The site on this DUF3795 domain-containing protein posed a problem of mixed chemistry. Tyrosines, valines and prolines offered nonpolar surface, but lysines, arginines and exposed loop backbone lay among them. An antibody Fv had to cover the greasy parts without stranding polar groups that would otherwise be satisfied by water.

Target sequence: MNTELLAPCGLYCGVCGVYMTSRDNNQKLKDKLANAYGVTPEQIACKGCLSDEKFVYCQACGIRTCVMEKNYEGCHQCKDFPCKLIDDFPVPVGKKVILRSVPARKKLGTEKWVEEEENRYRCPHCSDQLFRGSRRCGSCKELVETD

Starting Fv: VH: EVQLQESGPSLVKPSQTLSLTCSVTGDTDINIYYSWIRKFPGNKLEYMGYIDYGGDTYYHPSLKSRISITRDTSKNQYYLQLNSVTTEDTATYYCARFLLPYWGQGTSVTVSS VL: DIVLTQSPATLSVTPGDSVSLSCRASQSILQSLHWYQQKSHESPRLLIKYVKHSSSGIPSRFSGSGSGTDFTLSINSVETEDFGMYFCQQQAHSPWTFGGGTKLEIK

Every structure here was computed, and each change in binding was a model's prediction about the interface, with nothing measured. HC and LC mark the binder's heavy and light chains, each numbered sequentially. Each step mutated the parent, meaning the best design up to that point.

The first step was HC L99Y, and this form of the binder was predicted to grip the target about as tightly as the parent. The leucine had rested against target Y57. The tyrosine reached target Y37 as well, and HC Y33 picked up target V93, but LC K49 lost its hydrogen bonds to both target tyrosines. Added packing may have been offset by lost polar contacts, and the leucine stayed.

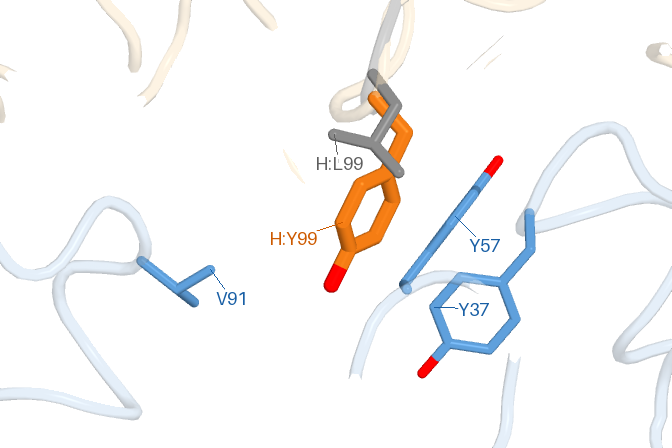
HC L99Y beside target Y37, Y57 and V91, with the old side chain gray, the new one orange and target residues blue. The close-ups each come from a single predicted structure, whose polar contacts are dashed; the text goes by what most predictions agree on, which may be fewer bonds.

With HC T28L+LC S94Y, the predicted hold on the target loosened sharply. HC T28 had lain against target N35, while LC S94 had only grazed target D88. Both small hydroxyl side chains gave way to bulkier ones, and the model could no longer place the binder reliably. The step could not say which mutation was responsible, and neither was kept.

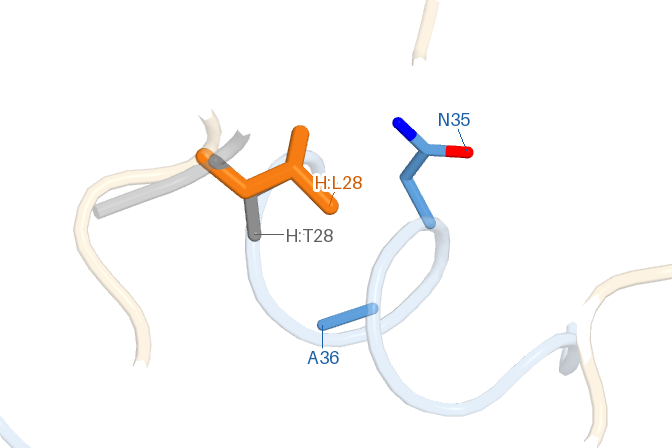
HC T28L near target N35 and A36.

Were the binder to take on HC F98V, the expected result would be a large loss of binding. The phenylalanine had spanned target A36, Y37 and V91, joining two stretches of nonpolar surface. No dependable pose emerged with valine, which is hydrophobic too but probably lacked the reach of the ring.

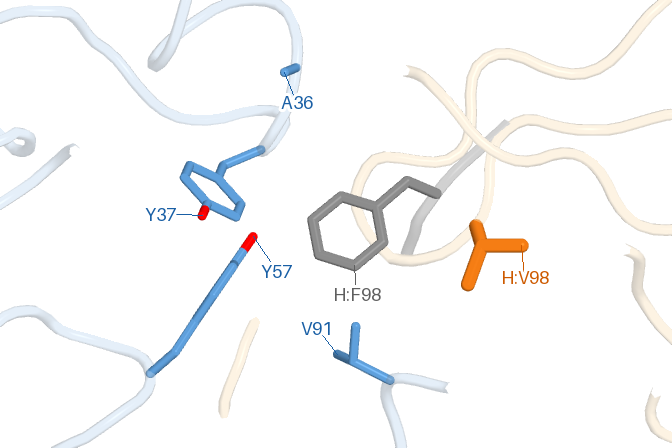
HC F98V, placed on the parent's pose, with target A36, Y37, Y57 and V91.

The HC D29S change seemed to hurt badly in the prediction. The aspartate had formed a salt bridge with target R136 and a backbone hydrogen bond with target R135. The serine variant's placement was uncertain. Serine could in principle keep the backbone bond, so the missing charge was the likelier cause.

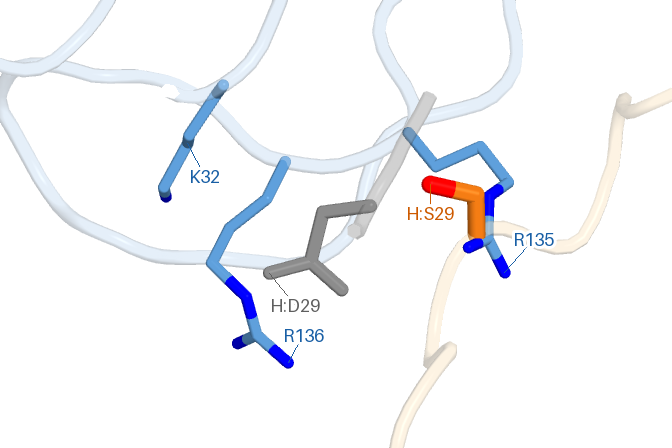
HC D29S, placed on the parent's pose, with target K32, R135 and R136.

The HC D52Y form was predicted to grip far less tightly. The aspartate had sat against target P92, as had HC Y33 and HC Y50. Aromatic rings often stack well on proline, but this variant found no convincing pose, perhaps because a third ring overcrowded the spot.

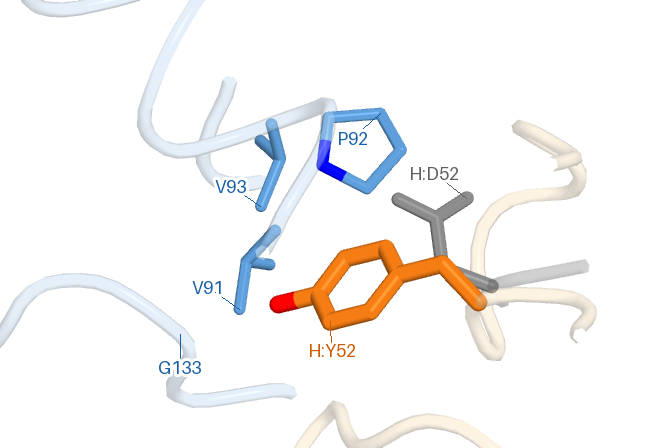
HC D52Y with target V91, P92, V93 and G133.

With LC H53M, the modelled hold loosened. Methionine touched target V56 just as histidine had, while the salt bridge between HC D27 and target R135 disappeared elsewhere. The local contacts did not explain the loss.

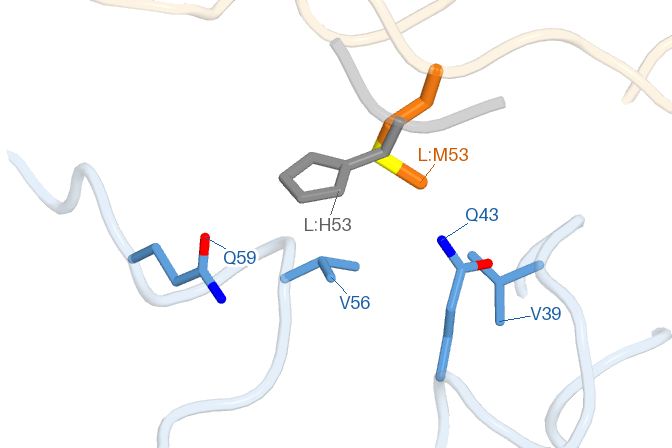
LC H53M with target V39, Q43, V56 and Q59.

Were the binder to take on HC T28F, the model would expect a loss of binding. The ring gave up threonine's contact with target N35 and merely brushed target R135. That arginine gained a hydrogen bond from HC Y53 but lost its salt bridge to HC D27. Together with the earlier leucine, this suggested that large hydrophobic side chains suited this polar spot poorly.

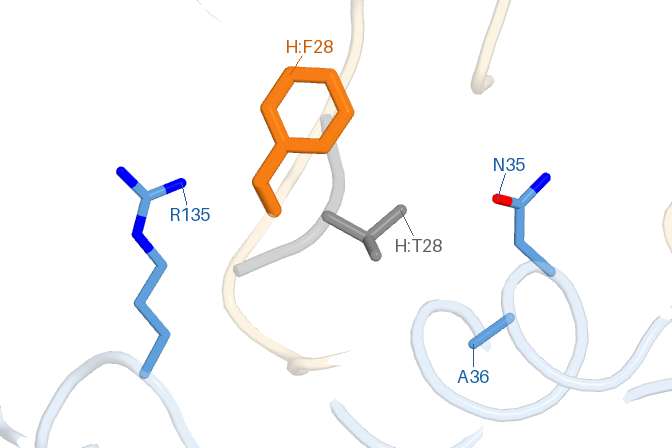
HC T28F with target N35, A36 and R135.

The HC Y53W+HC L99K change seemed, by the model's estimate, to hurt greatly. HC Y53 had leaned on target R135, and HC L99 on target Y57. The variant could not be positioned with confidence. A wider ring by the arginine or a charge in a nonpolar contact could each have been the trouble.

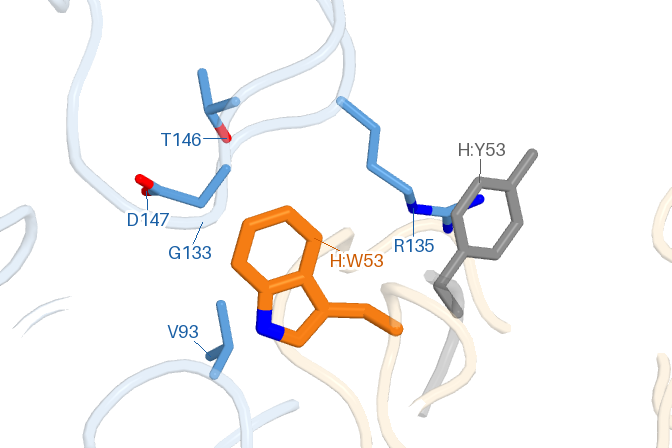
HC Y53W, placed on the parent's pose, with target V93, G133 and R135.

The LC K49I+LC S55W form was computed to grip much less tightly. The framework lysine had lain along target Y57 and hydrogen-bonded to it and to the backbone of target Y37, while the serine had skimmed target G38. Isoleucine cannot make those side-chain bonds, and tryptophan needs far more room. No reliable complex was obtained, and the two effects could not be separated.

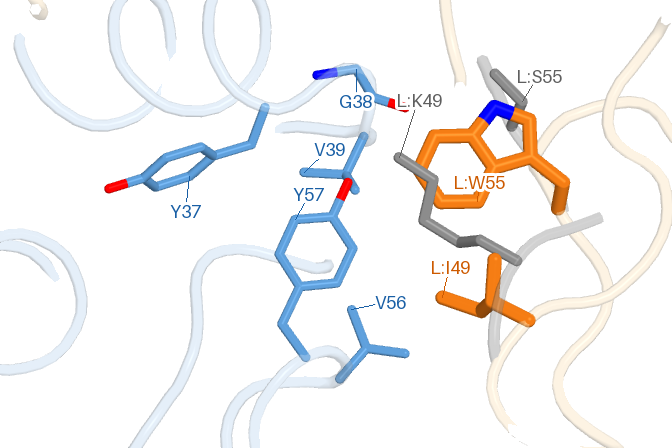
LC K49I+LC S55W with target Y37, G38, V39, V56 and Y57.

With HC I32L, the predicted hold loosened drastically. The isoleucine had made no consistent target contact, yet its isomer left the binding pose unresolved. Contacts offered no explanation, though the residue may have supported the shape of the first HC binding loop.

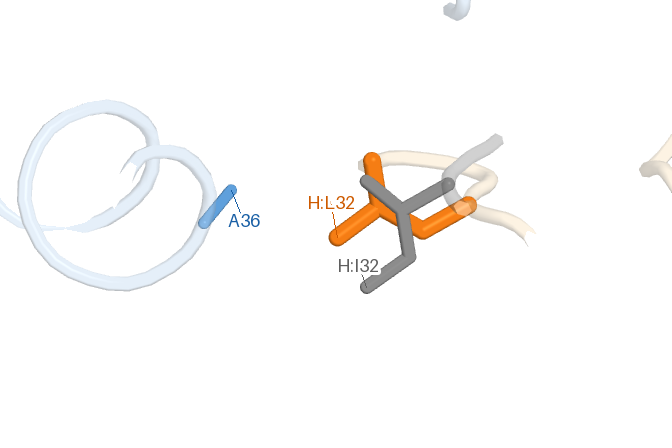
HC I32L near target A36.

Were the binder to take on HC P101I, the predicted result would be a large improvement in binding. Proline had touched only target G38, whereas isoleucine also reached target Y37. LC S94 gained a hydrogen bond to target D88, although HC I30 left target L33 and LC K49 lost its bond to the target Y37 backbone. Better nonpolar cover of the tyrosine, perhaps with a less constrained loop, plausibly outweighed those losses. This variant became the parent.

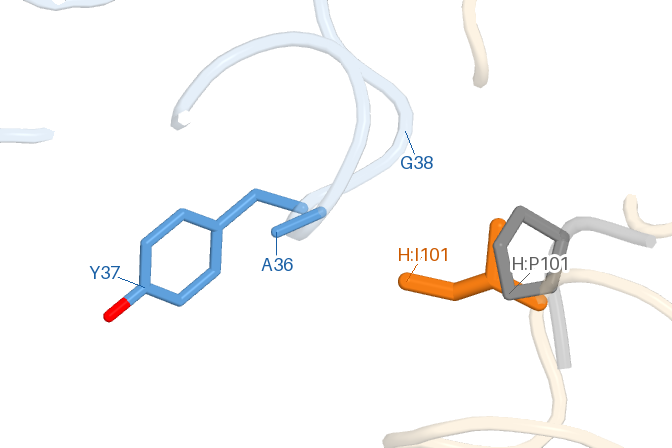
HC P101I with target A36, Y37 and G38.

The HC Y50I change seemed to hurt severely in the model. Isoleucine still met target P92, but HC Y33 came off that proline, HC Y53 left target R135, and HC D29 no longer lay against target R136. New contacts from the first HC loop to target K32, L33 and S134 did not compensate. The flat ring had probably helped seat its neighbours.

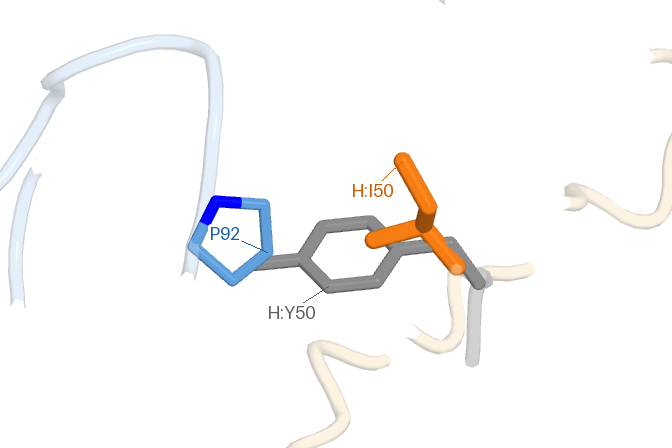
HC Y50I beside target P92.

The HC L99V+LC S56G form was expected to grip far less tightly. In this parent the leucine touched target Y37 and Y57, and valine held neither. Glycine preserved serine's backbone hydrogen bond with target G38 but lost the contact with target V39. Both mutations removed packing, so either could have mattered, and a new bond from LC H53 to target Q59 did not rescue the pair.

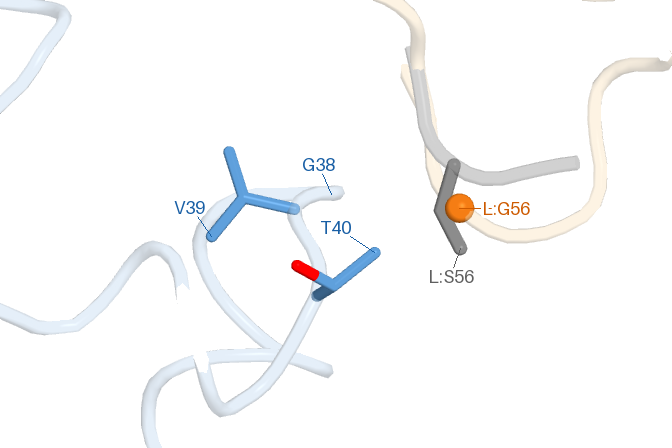
LC S56G with target G38, V39 and T40.

With HC F98G, the computed hold loosened. The contacts with target A36, Y37 and V91 vanished, as did the bond from LC S94 to target D88. Like valine, glycine pointed to a need for the ring. The contacts did not show why it cost less than valine, and the two were tested on different parents.

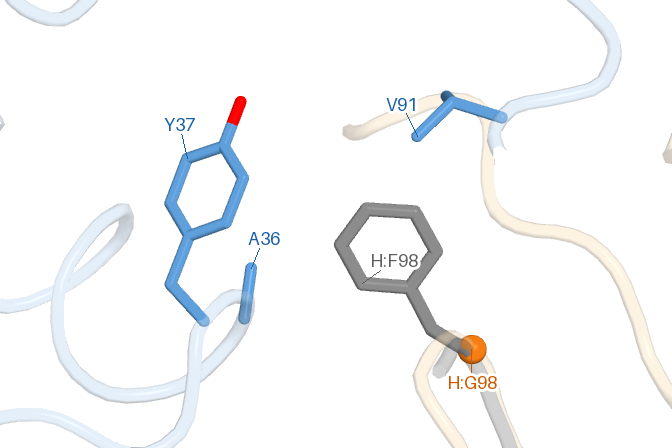
HC F98G with target A36, Y37 and V91.

Were the binder to take on LC A92L, an improvement in binding would be predicted. Alanine had made only a glancing contact with target D88. Leucine also reached lightly to target L85, and neighbouring LC H93 settled against target K84. The longer side chain may have extended the interface along this helix, and it was carried forward.

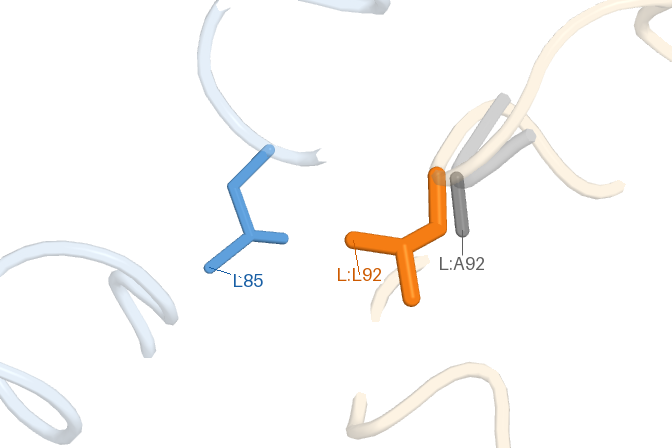
LC A92L beside target L85.

The HC N31D+LC S94Y change seemed to help the predicted binding. Aspartate retained asparagine's backbone bond and contact with target G133, while exchanging a contact with target R135 for one with V93. Where serine had only brushed target D88, tyrosine lay against it and added a hydrogen bond through its backbone. HC D52 gained a salt bridge to target K96 and HC L99 reached target P90, although a few contacts around target N35, Y37 and G38 lapsed.

Both mutations entered the parent, and neither could be credited alone. Tolerance of LC Y94 here cast suspicion on HC T28L in the second step, though the parents differed.

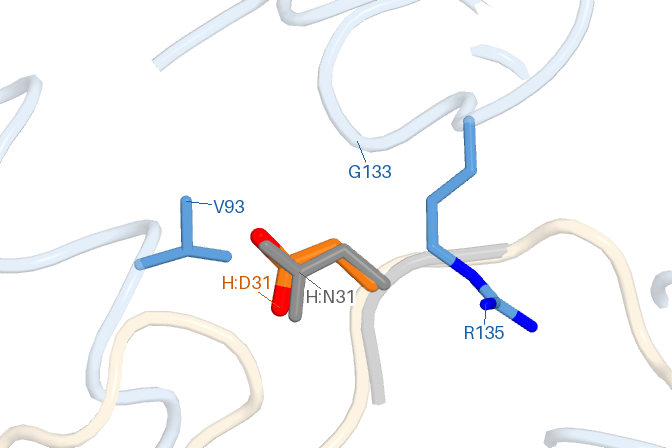
HC N31D with target V93, G133 and R135.

The HC Y33L+LC S55D form was predicted to grip less tightly. The tyrosine had covered target P92 and hydrogen-bonded to the backbone of target P90, whereas leucine only skimmed target P90 and V91. Aspartate lost serine's bond to the target G38 backbone, and the neighbouring bond from LC S56 went too. Each mutation removed a hydroxyl that had served the target's backbone, a plausible shared cause, and the pair was dropped.

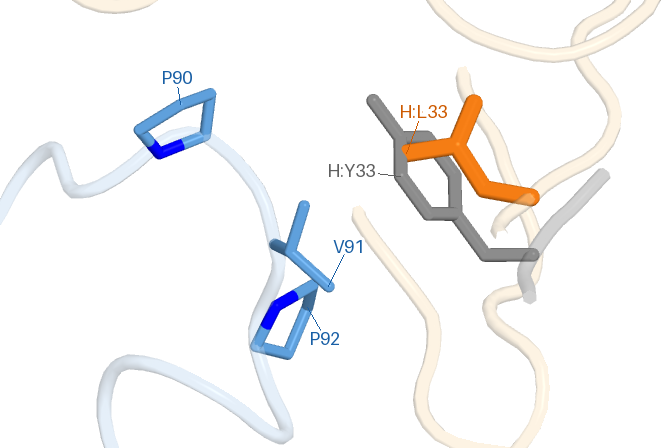
HC Y33L with target P90, V91 and P92.

The best design overall carried HC N31D+HC P101I+LC A92L+LC S94Y. Its predicted binding was far better than the starting Fv's, and its interface was modelled with confidence.

Final Fv: VH: EVQLQESGPSLVKPSQTLSLTCSVTGDTDIDIYYSWIRKFPGNKLEYMGYIDYGGDTYYHPSLKSRISITRDTSKNQYYLQLNSVTTEDTATYYCARFLLIYWGQGTSVTVSS VL: DIVLTQSPATLSVTPGDSVSLSCRASQSILQSLHWYQQKSHESPRLLIKYVKHSSSGIPSRFSGSGSGTDFTLSINSVETEDFGMYFCQQQLHYPWTFGGGTKLEIK

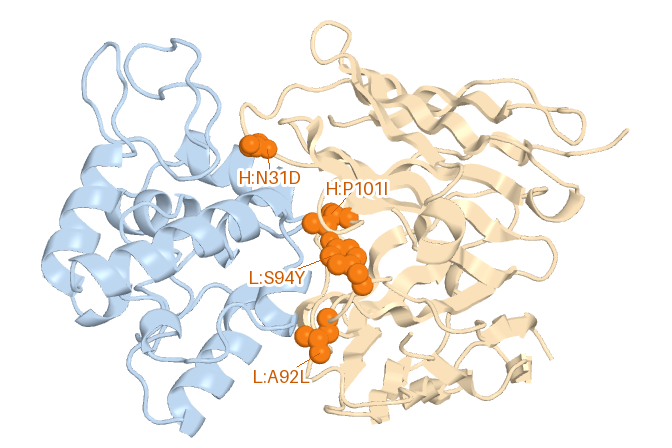
The whole final complex, with the target pale blue, the binder pale orange and the side chains that differ from the start as orange spheres.

The predictions favored a nonpolar centre over target Y37, Y57 and V91, with phenylalanine at HC 98, isoleucine at HC 101, and leucine or tyrosine at HC 99. Target P92 was best served by tyrosines at HC 33 and HC 50, with a compact aspartate at HC 52. The basic rim favored acids, with HC D29 facing target K32 and R136, HC D27 facing target R135, and HC D52 and HC D56 facing target K96. On the light chain, the model preferred leucine at LC 92 near target L85 and, on evidence from paired mutations only, tyrosine at LC 94 and serines at LC 55 and LC 56 by target G38.

The predictions argued against shrinking the central aromatics, removing the charge at HC 29, adding bulk at HC 28 or HC 52, and treating HC I32 or LC H53 as freely replaceable.